# Replacements in a minibinder against bacterial Veg protein

The binder covers a surface of the bacterial Veg protein built mostly from beta strands and their adjoining loops. This surface combines exposed aromatic and valine side chains with serines, acidic residues and an arginine. A 90-residue minibinder meets it mainly with four strands of its own. All structures and outcomes here are computed, and none has been tested by experiment.

Target sequence: MPTTIAQIKEKMEDQIGSKITLVAQTGRKRQTEHTGVLSELYPAVFVVDLEDADHSFDRVSYSYTDILTHTVEVEFL

Starting binder: GSEEEEELEEIIEEFEKGGKELEAAVRKRKNVVTVYLLIKKKDFEKLLKRLKKEKDLKVKVQEVGENDFVFFMREKDFKKFIKILREVLQ

In silico complex, binder last:
């Protein structure tokens, strides 16, 4: 992954519509893993359409800062 | 859609005329509307309180940053969401 917000946004722009895996840190020694499609980009936020959506809307959002700080790890498939 | 984008643009223009800053975006895909707002936490809290009063309104809310908020809703819920947003941000 890129090391600046600008580079992260550029990578995400190149990958819109791509299938991705997200690993999000949700607490001490806890992780949430999602697979989905990178579907929407906003100034500070990106949105993923989840493949395994539960009950409320099949979308989740994170900030580009979350990638920069490794709070969220993104793998492009 | 373009109807949702037009309504949000009207709110942005109203706020800019009042000297207030509102950064927002909207997109509709497959009957789900995403609204992105960059607003003060205080205004976000007012918005949440108003949204909770609506029994039939289904909105998923995510606080992504200190002042970056994302709302997912059904297409049919967008007009009521916008009405509430106008009332909060006045």
């Amino acid at each position: 992954m890129p090391t600046t917000i600008a580079q992260i946004k550029e990578k995400m722009e190149d990958q819109i519509g791509s299938k991705i895996t997200l690993v999000a840190q949700t607490g001490r020694k806890r992780q949430t893993e999602h697979t989905g499609v990178l579907s929407e980009l906003y100034p500070a936020v990106f949105v993923v359409d989840l493949e395994d959506a539960d009950h409320s809307f099949d979308r989740v959002s994170y900030s580009y800062t979350d990638i920069l700080t490794h709070t969220v790890e993104v793998e492009f498939l | 859609g373009s109807e949702e984008e037009e309504e949000l643009e009207e709110i942005i223009e109203e706020f800019e005329k009042g000297g207030k800053e509102l950064e927002a975006a909207v997109r509709k895909r497959k009957n789900v509307v995403t609204v992105y707002l960059l607003i003060k936490k205080k205004d976000f809290e007012k918005l949440l309180k108003r949204l909770k009063k609506e029994k039939d309104l289904k909105v998923k809310v995510q606080e992504v940053g200190e002042n970056d908020f994302v709302f997912f809703m059904r297409e049919k819920d967008f007009k009521k969401f916008i009405k509430i947003l106008r009332e909060v941000l006045q």

Each mutant is made from the running best and compared with it. Replacements are always in the binder, and the target's residues are identified as such.

## Y36W

Y36W, in the binder's second strand, is predicted to boost binding. Tryptophan lies against the same target residues as tyrosine, Y42, P43 and V45, and binder D68 now also touches target V45. The broader ring probably covers this largely nonpolar patch more fully. W36 is carried into the running best.

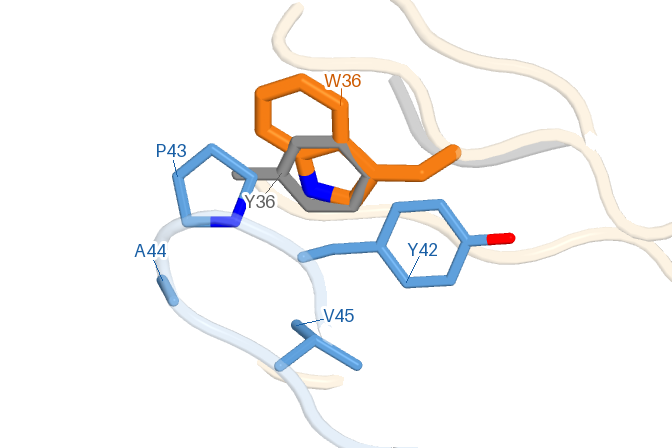
Y36W beside target Y42, P43, A44 and V45, with the old side chain in gray, the new one in orange and the target's residues in blue. Dashes in these pictures mark polar contacts in a single prediction; the text counts only contacts that most of the models share.

## V70A

V70A, in the fourth strand, is computed to be strongly unfavorable. Valine rests against target S61, whereas the alanine mutant has no reliable bound model. Removing two methyl groups may leave a gap and weaken the strand, so V70 stays.

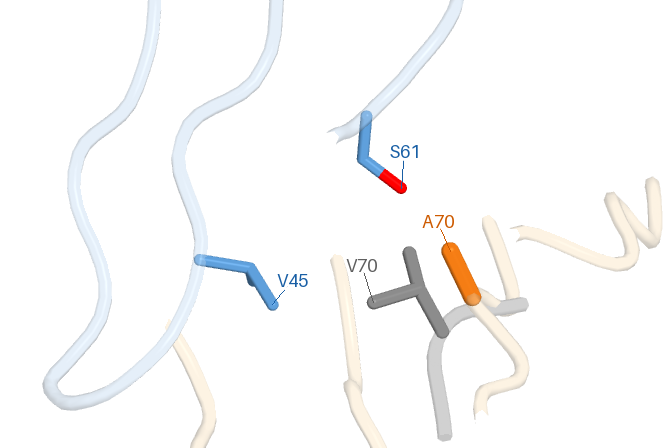
V70A with target V45 and S61.

## D68E

D68E comes out far behind in the prediction. Aspartate, in the fourth strand, touches target V45, but with glutamate the binder cannot be placed confidently. The charge is unchanged, which suggests that the longer reach is a poor fit here. D68 is kept.

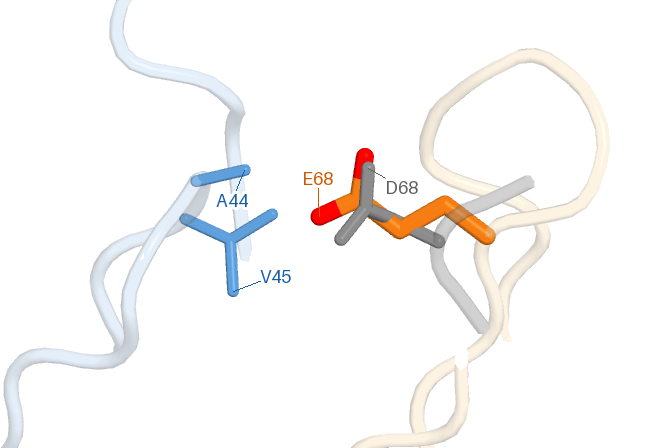
D68E near target A44 and V45.

## R29K

R29K, in the first strand, is predicted to weaken binding sharply. Arginine forms salt bridges with target E40 and D49, a hydrogen bond to target S39 and a backbone hydrogen bond to target R59, despite that neighbor's like charge. Lysine retains only the D49 bridge and packing against R59.

Binder R27 picks up contacts with target L41 and Y42, and binder T34 bonds to target R59, without making up the loss. Arginine's forked guanidinium group can probably serve several partners in a way that a single amine cannot, and it remains in place.

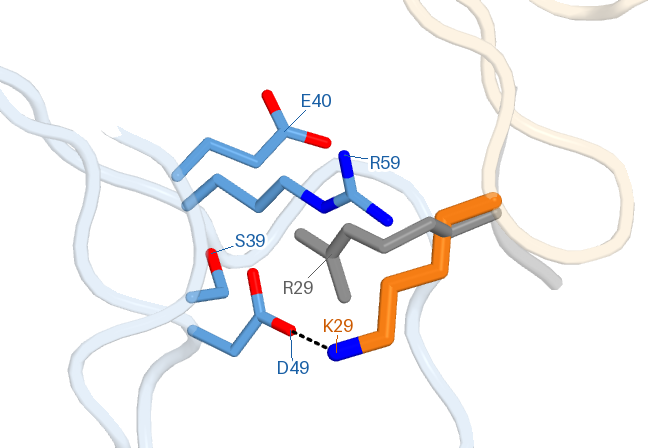
R29K among target S39, E40, D49 and R59.

## V70L

V70L is predicted to diminish binding greatly. Valine's contact with target S61 gives way to a complex too uncertain to interpret. Leucine is also hydrophobic, but it is longer and branches farther from the backbone, so shape seems to matter. The mutant is dropped.

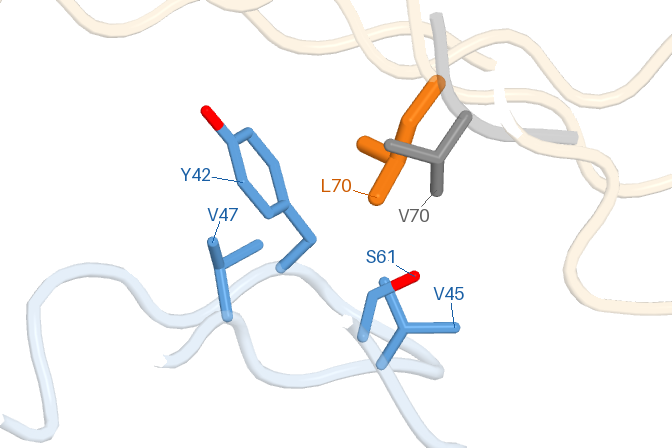
V70L with target Y42, V45, V47 and S61.

## V70I

V70I comes out behind in the prediction. Isoleucine keeps the contact with target S61 and reaches target Y42 and V45 as well. Sharing valine's branch at the beta carbon may let it preserve a bound arrangement, while its extra carbon may crowd the site. Valine stays despite having fewer partners.

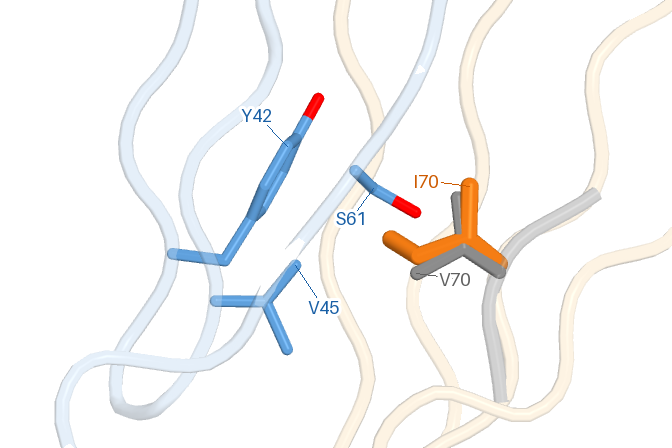
V70I beside target Y42, V45 and S61.

## R29Y, W36L and D68Y

Together, R29Y, W36L and D68Y are computed to be highly unfavorable. Y29 lies against target S39, D49 and R59 and keeps the backbone hydrogen bond, but loses both salt bridges and the bond to S39. L36 still touches target Y42 and V45 but misses P43, and Y68 contacts target A44 in place of V45.

Binder K30 gains a salt bridge to target D49. The thinner polar network and smaller hydrophobic cover could both contribute, but their effects cannot be separated. None of the three is retained.

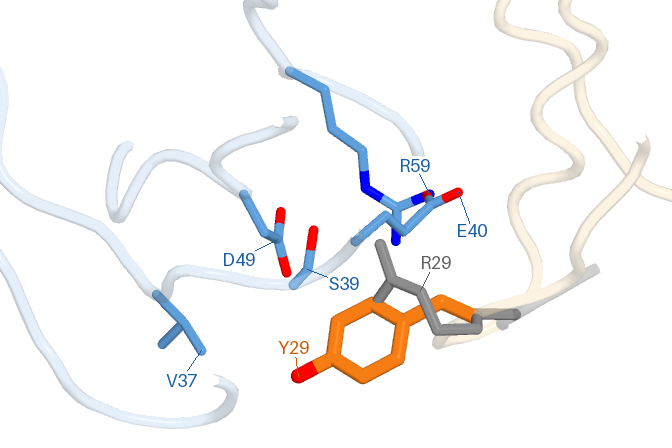
R29Y with target V37, S39, E40, D49 and R59.

## V70W

V70W is predicted to weaken binding severely. Where valine sits against target S61, tryptophan yields no dependable complex. Its double ring is probably too bulky for a site that already disfavors leucine and isoleucine, and the running best is unchanged.

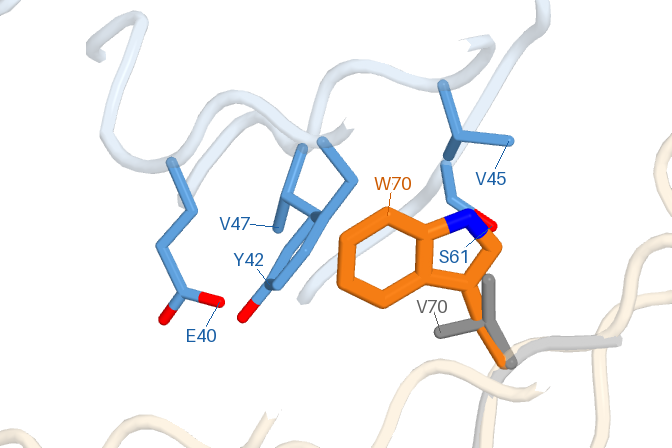
V70W laid onto the earlier design's pose, with target E40, Y42, V45, V47 and S61.

## T34K, V64P and V70L

The mutant combining T34K, V64P and V70L falls far behind in the prediction. In the running best, second-strand T34 hydrogen-bonds to target E40 and touches target Y42. Loop residue V64 contacts target V45, S61, Y62 and S63, and V70 also meets that S61.

The mutant has no trustworthy pose and is set aside. V70L alone gives the same result, so little can be concluded about the other two replacements.

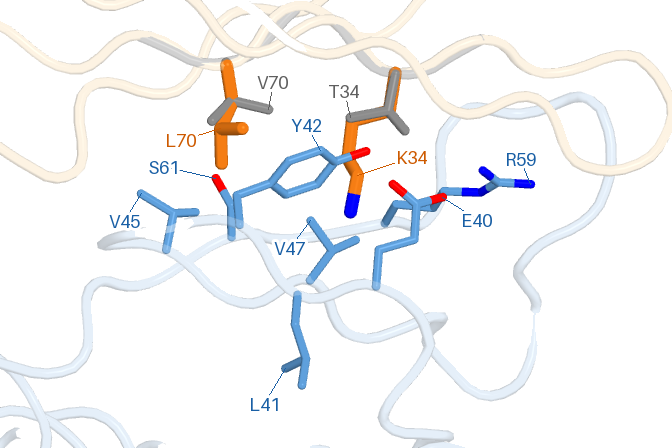
T34K and V70L laid onto the earlier design's pose, with target E40, L41, Y42, V45, V47, R59 and S61.

## T34K, V64L and R74W

T34K, V64L and R74W are jointly predicted to diminish binding by a wide margin. They alter the threonine bonded to target E40, the loop valine against target V45 and S61 to S63, and the fourth-strand arginine lying on target F57. No confident complex results. All three add bulk, so crowding is plausible, but no single replacement can be blamed and none is kept.

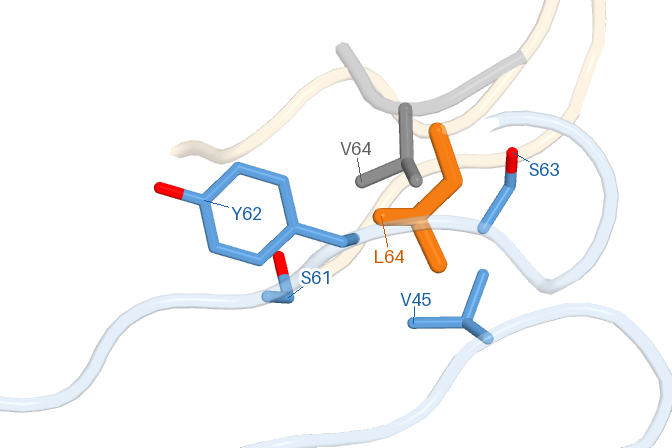
V64L laid onto the earlier design's pose, with target V45, S61, Y62 and S63.

## K60Y

K60Y, in the third strand, is computed to be unfavorable. Lysine lies along target F57 and hydrogen-bonds to the backbone of target R59. Tyrosine keeps the F57 contact and adds target H55, but loses the hydrogen bond. That bond appears to be worth more than the added ring contact, and K60 stays.

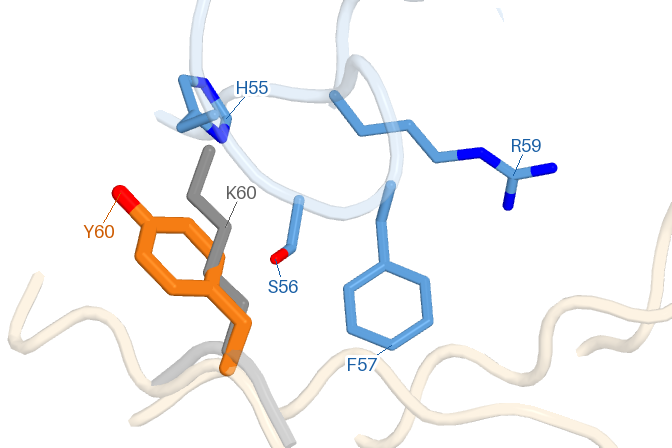
K60Y near target H55, S56, F57 and R59.

## V64P

V64P on its own is predicted to strengthen binding. Proline keeps the loop against target V45, S61 and Y62 but no longer touches target S63, and binder Q62 loses some packing against target S61. These contacts do not explain the gain. Proline restricts the backbone and may hold the loop in a shape suited to the target. P64 joins W36 in the running best.

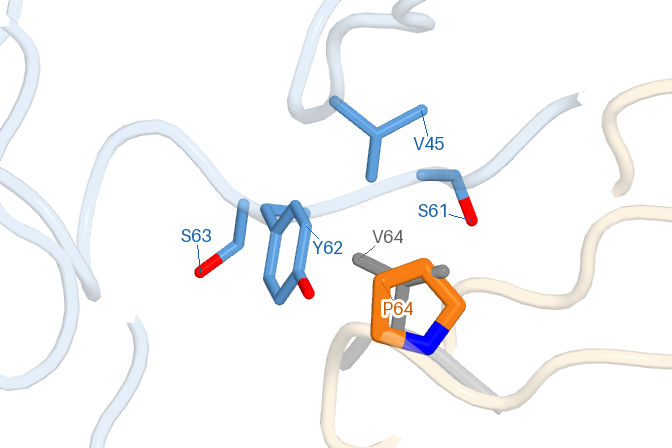
V64P beside target V45, S61, Y62 and S63.

## V32D

V32D, in the second strand, is predicted to weaken binding. Valine fits against target F57 and R59, while aspartate only grazes R59 and forms no salt bridge with it. Binder T34 gains a hydrogen bond to target R59, but binder R29 loses its backbone bond to that residue and its packing on target E40. The site seems to favor a nonpolar group against the phenylalanine ring and the arginine's carbon chain, so V32 remains.

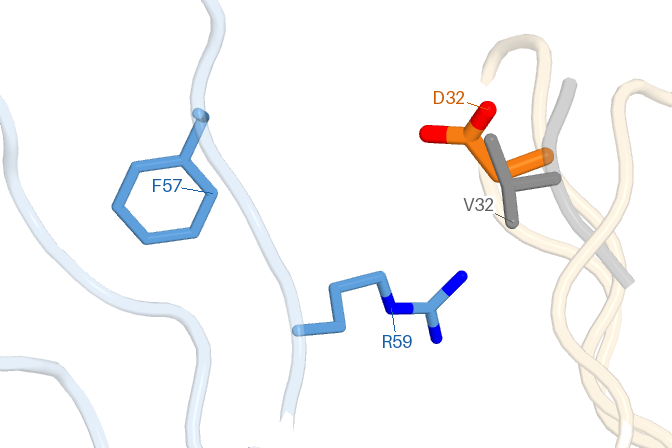
V32D with target F57 and R59.

## I11L, A25E and D68N

The combination of I11L, A25E and D68N comes out ahead in the prediction. Position 11, in the first helix, has no lasting target contact before or after. In the first strand, E25 keeps alanine's contact with target Y42 and extends to target P43. N68 touches target V45 as aspartate does, while binder R29 stops packing against target R59.

Longer reach at 25 or the removal of charge beside a nonpolar residue at 68 could help, but neither is tested alone. All three pass into the running best.

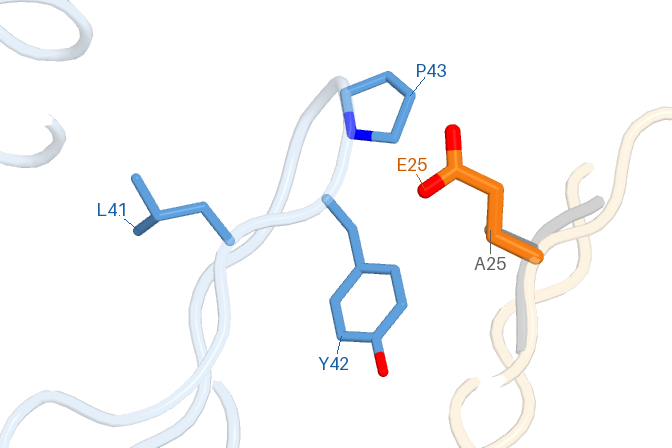
A25E near target L41, Y42 and P43.

## E9K

E9K leaves predicted binding about the same. Neither glutamate nor lysine at this first-helix position makes a steady contact with the target, which probably explains why reversing the charge matters so little. The running best keeps E9.

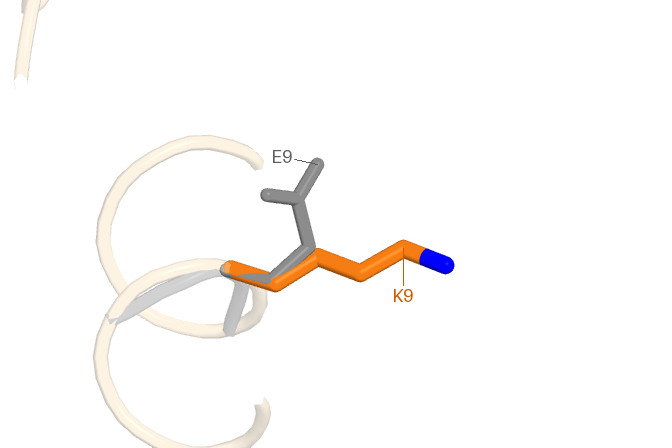
E9K, with no target residue close enough to be drawn.

## P64A

P64A is computed to be markedly unfavorable. Alanine touches the same target residues as proline, V45, S61 and Y62, yet binder T34 loses its hydrogen bond to target E40. A smaller, less constrained loop residue may let the whole binder shift. This fits proline's advantage over valine, and P64 is retained.

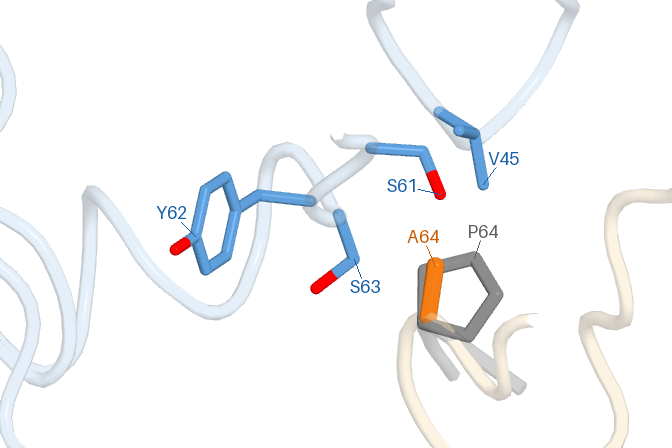
P64A with target V45, S61, Y62 and S63.

## R29K

R29K, now made in the updated running best, is predicted to diminish binding. Lysine holds the salt bridge to target D49 but gives up the bridge to target E40 and the hydrogen bonds to target S39 and R59. The penalty is smaller than before, though positive charge alone again appears insufficient. R29 stays.

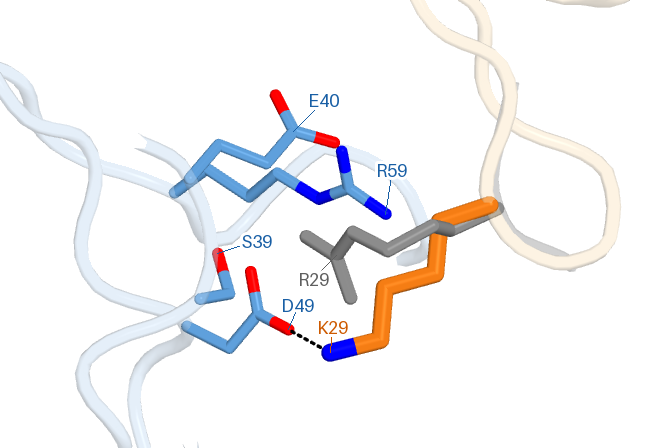
R29K beside target S39, E40, D49 and R59.

## F72V

F72V, in the fourth strand, lands far behind in the prediction. Phenylalanine spans target V47, F57, R59 and V60, whereas valine reaches only F57 and R59. Binder Q62 gains a hydrogen bond to the backbone of target R59, but binder R29 loses its bonds to target S39 and R59 and its bridge to target E40. The ring therefore seems both to fill hydrophobic space and to position the neighboring polar network. F72 is kept.

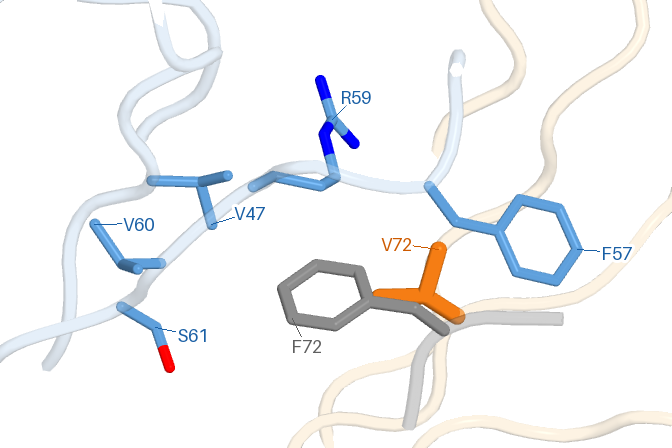
F72V among target V47, F57, R59, V60 and S61.

## The resulting design

The best design overall carries I11L, A25E, Y36W, V64P and D68N. It comes out far ahead of the starting binder in the prediction, with a confidently modelled interface.

Final binder: GSEEEEELEELIEEFEKGGKELEAEVRKRKNVVTVWLLIKKKDFEKLLKRLKKEKDLKVKVQEPGENNFVFFMREKDFKKFIKILREVLQ

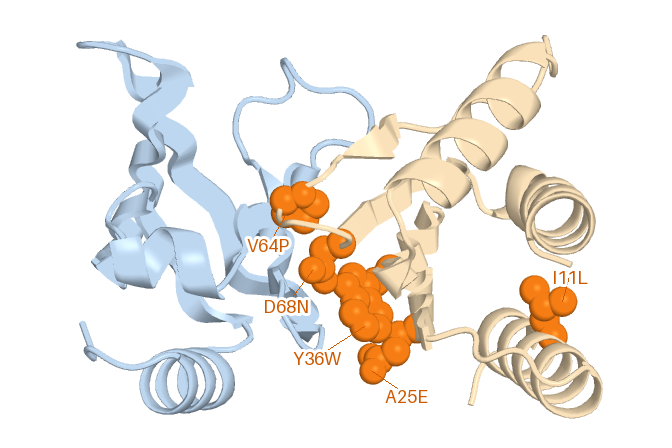
The whole final complex, with the target in pale blue, the binder in pale orange and the side chains that differ from the start as orange spheres.

## What the target wants from a binder

The predictions favor nonpolar cover on two target patches. The patch at Y42, P43 and V45 suits a broad aromatic ring at binder position 36. The patch around V47, F57, R59 and V60 suits phenylalanine at binder 72, with valine at 32 beside it. Near target S61, the best fit comes from valine at binder 70 and proline in the loop at 64.

The favored polar contacts center on binder R29, which engages target S39, E40 and D49 together. Binder K60 bonds to the target backbone, while binder T34 and Q62, neither varied alone, bond to target E40 and S61 respectively. Binder E25 and N68 are supported only as part of a group with L11.

The predictions argue against resizing binder position 70, shrinking 64 or 72, and placing aspartate at 32 or glutamate at 68. They also disfavor lysine at 29 and tyrosine at 60, both of which give up hydrogen bonds. On this surface, side-chain shape and an intact polar network appear to matter more than touching additional residues.